Interviewer: The target is human interleukin-22, a cytokine that acts on epithelial tissues, and the binder is a nanobody.

Target sequence: APISSHCRLDKSNFQQPYITNRTFMLAKEASLADNNTDVRLIGEKLFHGVSMSERCYLMKQVLNFTLEEVLFPQSDRFQPYMQEVVPFLARLSNRLSTCHIEGDDLHIQRNVQKLKDTVKKLGESGEIKAIGELDLLFMSLRNACI

Starting nanobody: QVQLQESGGGLVQPGGSLRLSCAASGFTFSQYYMNWVRQAPGEGREWVSSITSITSKAYYADSVKGRFTIARDNVKNTLYLLMDSLKSDDTAVYYCARANFPSRGNLDLFDSWGQGTQVTVSS

Co-folded model of the target and the binder:
Amino acid sequence: APISSHCRLDKSNFQQPYITNRTFMLAKEASLADNNTDVRLIGEKLFHGVSMSERCYLMKQVLNFTLEEVLFPQSDRFQPYMQEVVPFLARLSNRLSTCHIEGDDLHIQRNVQKLKDTVKKLGESGEIKAIGELDLLFMSLRNACI
Amino acid sequence: QVQLQESGGGLVQPGGSLRLSCAASGFTFSQYYMNWVRQAPGEGREWVSSITSITSKAYYADSVKGRFTIARDNVKNTLYLLMDSLKSDDTAVYYCARANFPSRGNLDLFDSWGQGTQVTVSS
Repeated sequence: APISSHCRLDKSNFQQPYITNRTFMLAKEASLADNNTDVRLIGEKLFHGVSMSERCYLMKQVLNFTLEEVLFPQSDRFQPYMQEVVPFLARLSNRLSTCHIEGDDLHIQRNVQKLKDTVKKLGESGEIKAIGELDLLFMSLRNACI
Repeated sequence: QVQLQESGGGLVQPGGSLRLSCAASGFTFSQYYMNWVRQAPGEGREWVSSITSITSKAYYADSVKGRFTIARDNVKNTLYLLMDSLKSDDTAVYYCARANFPSRGNLDLFDSWGQGTQVTVSS
């Protein structure tokens, strides 16, 4: 499907040593609390059947789910990292607000829905696992959207 | 020039219902997380409910869960709070507030506030 030119993030967003470190520290703290270490949310299955040109749009969907359905309910945890990282990720989401796909995105929505379903089946533990993968979210956004 | 204007408050008996509205202008309403916060006499501000910008997912404080419903109309740029089964403990000034990212418990992160509307639950 056609991808708008707005599915890009400036590489400078990922060249900020302080916030990069805080994002990875947040992921590390949450991963220490994660009891589901045999499950991976951001991995091969998420990208299955998604072309390289579509990956930024895919990661937009994952980022928005993470912000609104993972980070919001857990916003009081893992301080001080959470209060610093959430605004950063929200800015990335805002920069991608005009990132759209023209035409059929059903394959992308299916992959994202599988990730959402996995998180929701695990309840709060799934939210903790997703926070524990914020380093992967960061790297995947960088690799897909630059 | 961001403006948030609440309305719909009033005096109601216990068990009654009210619908609060918050008219928003001066910003792209659909891009912001919207919140209701209340302040009872002599108390600090208490987060009540939030609705997210992208998926309109609703969240509630335990004290109001099941009784209050938050909603937004992105066409009319209006936030709502439907309050059912009201109790005397719900008596407060209710404020509409916006944020550009999720935070339910840290009111310092809300960047714009309305003037508030009084809700009084009294027999």

Where do they meet?

Designer: At a mostly helical site. Numbering each chain sequentially, not by an antibody scheme, the nanobody's CDR2 loop surrounds target Glu68, all three CDR loops reach target Phe72, and CDR3 covers target Leu67, Val86, Pro87 and Ala90. All structures and outcomes here are computed, with no experimental confirmation.

Interviewer: What if the nanobody's tyrosine 33 goes to leucine and threonine 55 to arginine?

Designer: That mutant scores about level with the start, which remains the parent, our best design so far. Both positions lose their hydrogen bonds to target Glu68, and the pose shifts. New bonds from binder Gln31 and Tyr32 to target Ser97 and Asn94 may compensate.

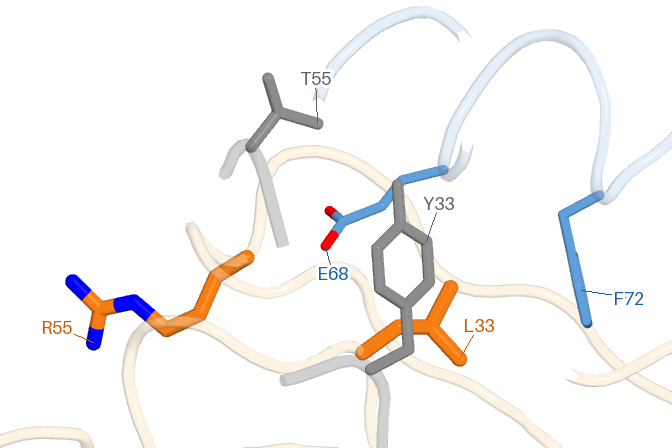
Tyrosine 33 to leucine and threonine 55 to arginine near target Glu68 and Phe72, with old side chains gray, new ones orange and target residues blue. In every panel, a dashed line is a polar contact in that particular model; a bond that most other predictions lack is treated as absent in the text.

Interviewer: And serine 53 to proline, threonine 55 to serine and phenylalanine 101 to tyrosine?

Designer: A predicted gain, making this the parent. Ser55 preserves the hydrogen bonds to target Glu68, though binder positions 33 and 53 lose theirs. Tyr101 stays against target Val86 and Pro87, and binder Lys57 now reaches target Glu69. Proline may stiffen CDR2, but no swap can be credited alone.

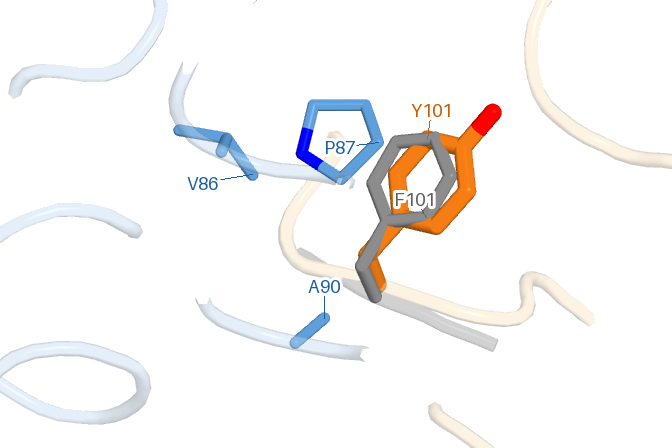
Phenylalanine 101 to tyrosine, with target Val86, Pro87 and Ala90.

Interviewer: How about lysine 57 to threonine, with tyrosine 101 back to phenylalanine?

Designer: It is inferior by the score. Thr57 hydrogen-bonds to target Glu69 but cannot form lysine's salt bridge, while Phe101 trades target Val86 for Ala90. The missing charge or the missing ring hydroxyl could be responsible.

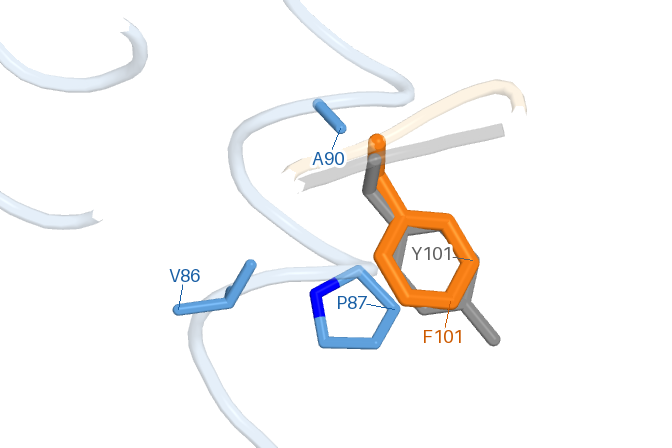
Tyrosine 101 to phenylalanine beside target Val86, Pro87 and Ala90.

Interviewer: What about tyrosine 32 to asparagine, proline 53 to valine and asparagine 100 to serine?

Designer: This scores below the parent. Unlike proline, Val53 has a backbone NH to donate, and it bonds to target Glu68. Neither Asn32 nor Ser100 holds a lasting contact. Elsewhere, binder Tyr33, Lys57 and Tyr101 slip off target Phe72, Glu69 and Val86 respectively, which may outweigh the added hydrogen bonding.

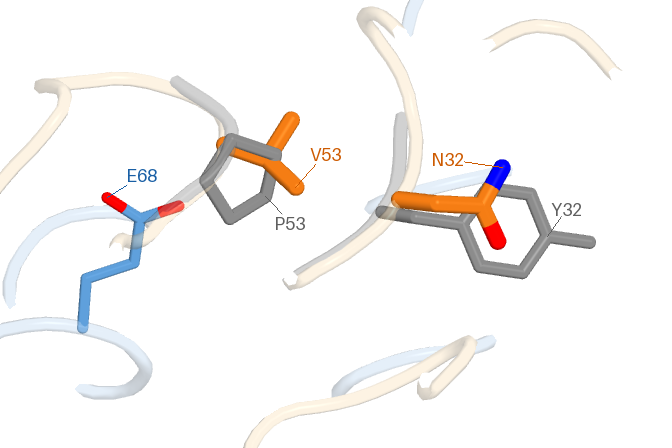
Proline 53 to valine and tyrosine 32 to asparagine, with target Glu68.

Interviewer: Suppose asparagine 100 to serine comes with serine 103 to alanine instead?

Designer: That gives a slight predicted gain, and both swaps are kept. As before, position 100 only grazes target Ala90, and 103 target Phe72 and Ser75. The nanobody's framework Trp47 now meets Phe72, so perhaps the smaller side chains let the surfaces settle together.

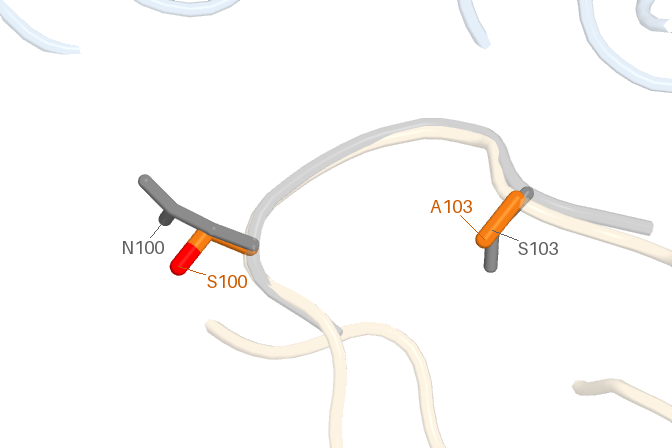
Serine 103 to alanine and asparagine 100 to serine in the nanobody.

Interviewer: What do serine 50 to tryptophan and isoleucine 54 to leucine do?

Designer: They are predicted to diminish binding sharply. In the parent, Ser50 lies against target Phe72, and Ile54 against target Asn64 and Glu68. The mutant cannot be placed reliably. Tryptophan may be too bulky there, though leucine's different branching could also matter.

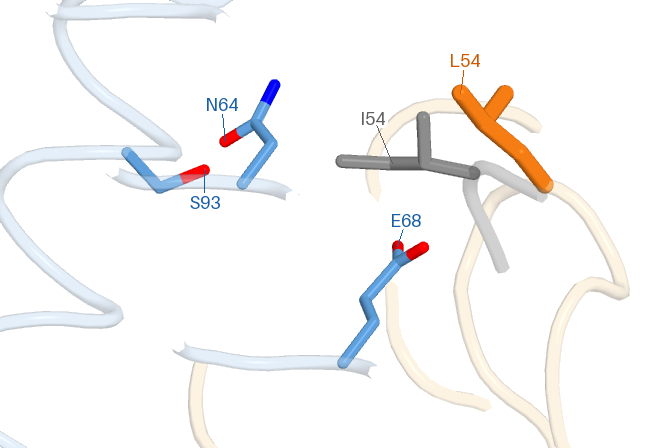
Isoleucine 54 to leucine, with target Asn64, Glu68 and Ser93.

Interviewer: And serine 55 to threonine, serine 56 to glycine and lysine 57 to threonine?

Designer: A predicted loss. Both threonines hydrogen-bond to target Glu69, and Gly56, like serine, only brushes target Glu68. But binder Trp47 leaves target Phe72, and binder Tyr101 leaves target Val86. Neutral hydrogen bonds may not repay the lost packing and charge, and glycine may loosen the loop.

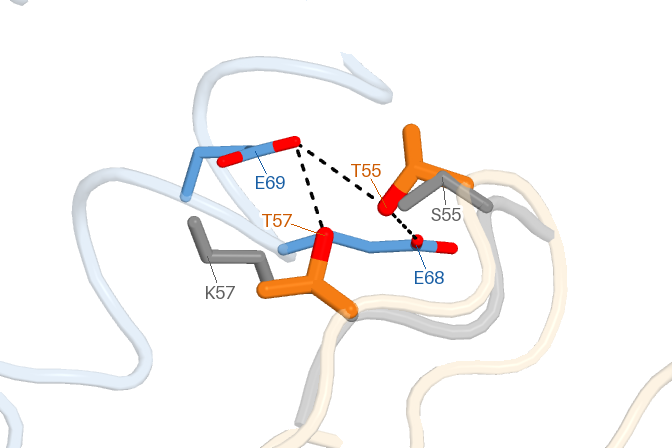
Serine 55 to threonine and lysine 57 to threonine beside target Glu68 and Glu69.

Interviewer: How does threonine 52 to asparagine fare with isoleucine 54 to histidine?

Designer: It scores far below the parent, with no dependable binding geometry. Thr52 and the Ile54 backbone both hydrogen-bond to target Glu68 in the parent. The replacements can form hydrogen bonds too, but their shapes probably fit poorly around that carboxylate.

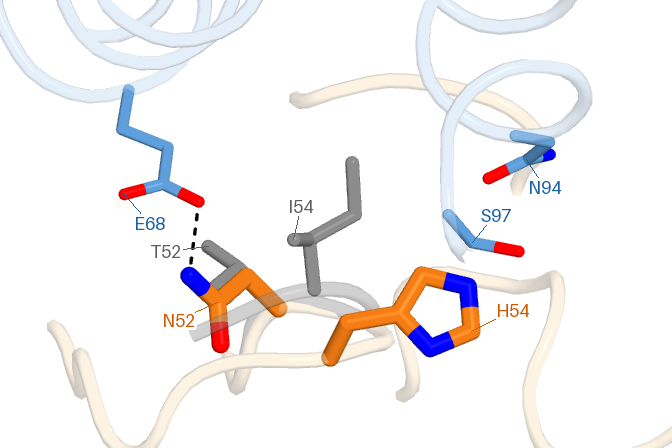
Isoleucine 54 to histidine and threonine 52 to asparagine, with target Glu68, Asn94 and Ser97.

Interviewer: What about tyrosine 33 to lysine alone?

Designer: The predicted loss is large, and the pose becomes uncertain. The parent's Tyr33 rests on target Phe72, where a flexible, charged side chain is presumably a poor substitute. Leucine keeps that contact in the earlier mutant that scores level, suggesting that nonpolar surface matters more than the ring itself.

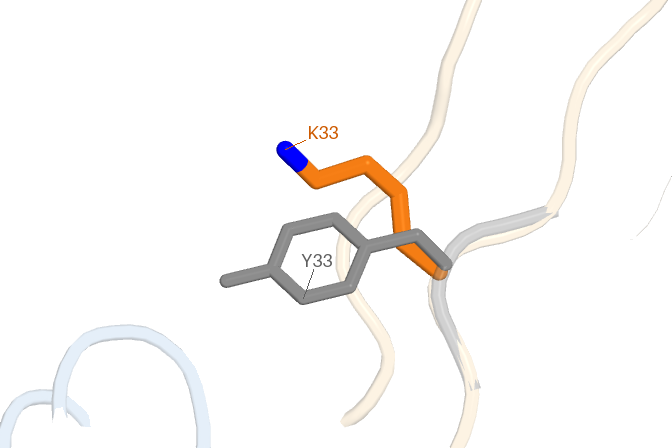
Tyrosine 33 to lysine in the nanobody's CDR1.

Interviewer: And reverting serine 100 to asparagine and tyrosine 101 to phenylalanine?

Designer: That is slightly inferior by the score. Asn100 still skims target Ala90, while Phe101 loses it but keeps Val86 and Pro87. Binder Trp47 comes off target Phe72, and binder Arg104 loses its bond to the target's Pro73 backbone. Salt bridges from binder Lys57 and Arg104 to target Glu69 and Asp76 appear, seemingly without quite compensating.

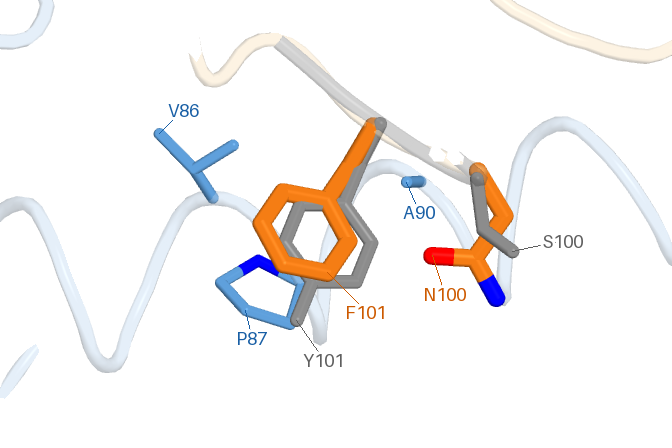
Tyrosine 101 to phenylalanine and serine 100 to asparagine, with target Val86, Pro87 and Ala90.

Interviewer: What happens with proline 53 to threonine, serine 55 to glycine and phenylalanine 110 to tyrosine?

Designer: The mutant falls far below the parent and has no trustworthy placement. Glycine removes the Ser55 hydroxyl that bonds to target Glu68, and losing proline as well could leave CDR2 too flexible. Phe110 has no stable target contact to lose, but this mutant cannot separate the swaps.

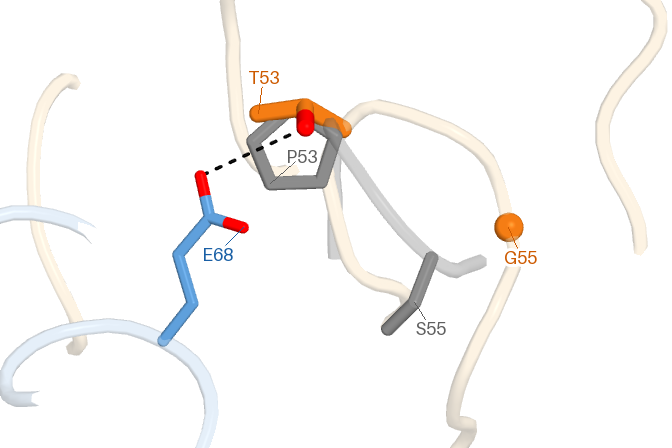
Serine 55 to glycine and proline 53 to threonine, with target Glu68.

Interviewer: And tyrosine 33 to histidine, threonine 52 to lysine and isoleucine 54 to serine?

Designer: Far inferior by the score, with no convincing pose. These swaps replace both a partner of target Phe72 and residues that enclose target Glu68, so they plausibly disturb both areas at once.

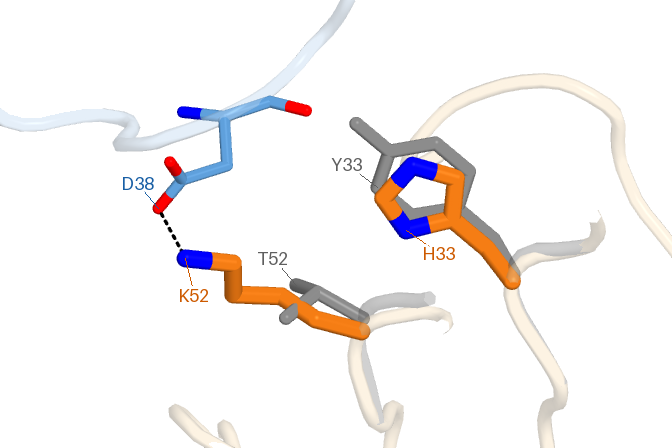
Tyrosine 33 to histidine and threonine 52 to lysine, with target Asp38.

Interviewer: What does proline 102 to tryptophan do?

Designer: It is predicted to diminish binding greatly. Pro102 nestles among target Leu67, Phe72 and Val86, whereas the mutant finds no reliable fit. Tryptophan probably overfills that hydrophobic space, and it gives up proline's restraint on the loop.

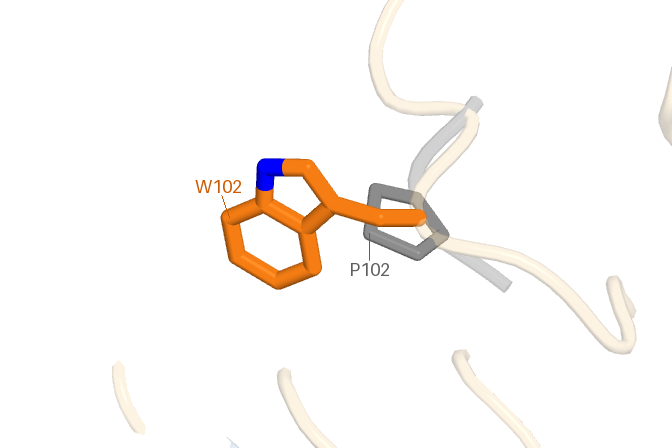
Proline 102 to tryptophan in the nanobody's CDR3.

Interviewer: And phenylalanine 110 to tyrosine by itself?

Designer: It is superior by the score and becomes the parent. Neither ring touches the target consistently. Binder Lys57 gains a salt bridge to target Glu69 while binder Tyr101 leaves target Val86, but the contacts do not explain how the added hydroxyl helps. The result does point to the CDR2 swaps as the likelier trouble in the earlier mutant carrying Tyr110.

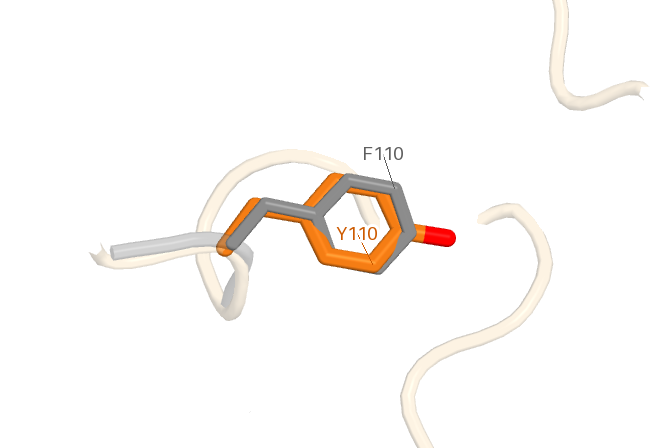
Phenylalanine 110 to tyrosine in the nanobody's CDR3.

Interviewer: Which design comes out best overall?

Designer: That one, carrying Pro53, Ser55, Ser100, Tyr101, Ala103 and Tyr110. It scores far above the start, and its predicted interface is moderately confident.

Final nanobody: QVQLQESGGGLVQPGGSLRLSCAASGFTFSQYYMNWVRQAPGEGREWVSSITPISSKAYYADSVKGRFTIARDNVKNTLYLLMDSLKSDDTAVYYCARASYPARGNLDLYDSWGQGTQVTVSS

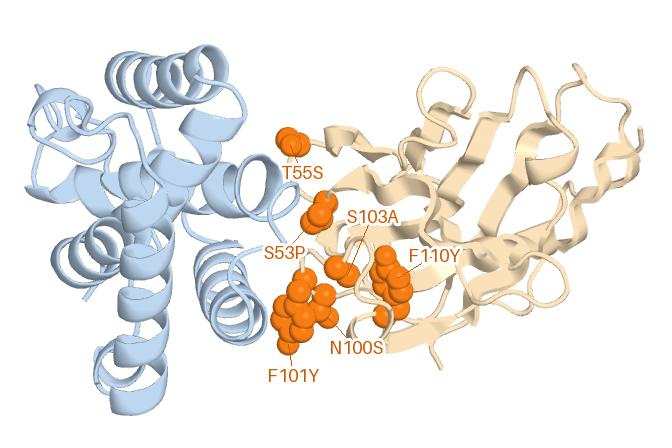
The final complex, with the target pale blue, the nanobody pale orange and side chains that differ from the start as orange spheres.

Interviewer: So what does this target want from a binder?

Designer: The predictions favor small hydroxyl side chains around target Glu68, namely binder Thr52 and Ser55, supported by Ile54's backbone and packing. They also favor a positive Lys57 opposite target Glu69, although that residue is never varied alone.

Target Phe72 is best enclosed by binder Tyr33, Trp47, Tyr59 and Arg104, with compact residues at Ser50 and Pro102. Binder Tyr101 lays a ring over target Pro87 and Ala90, and tyrosine is preferred at 110, away from direct contact.

The clearest things to avoid are lysine at binder position 33 and tryptophan's bulk at 102. The combined swaps also argue against enlarging position 50, reshaping 52 and 54, or putting glycine at 55. Extra polar contacts tend not to improve the predictions when packing around target Phe72 is lost.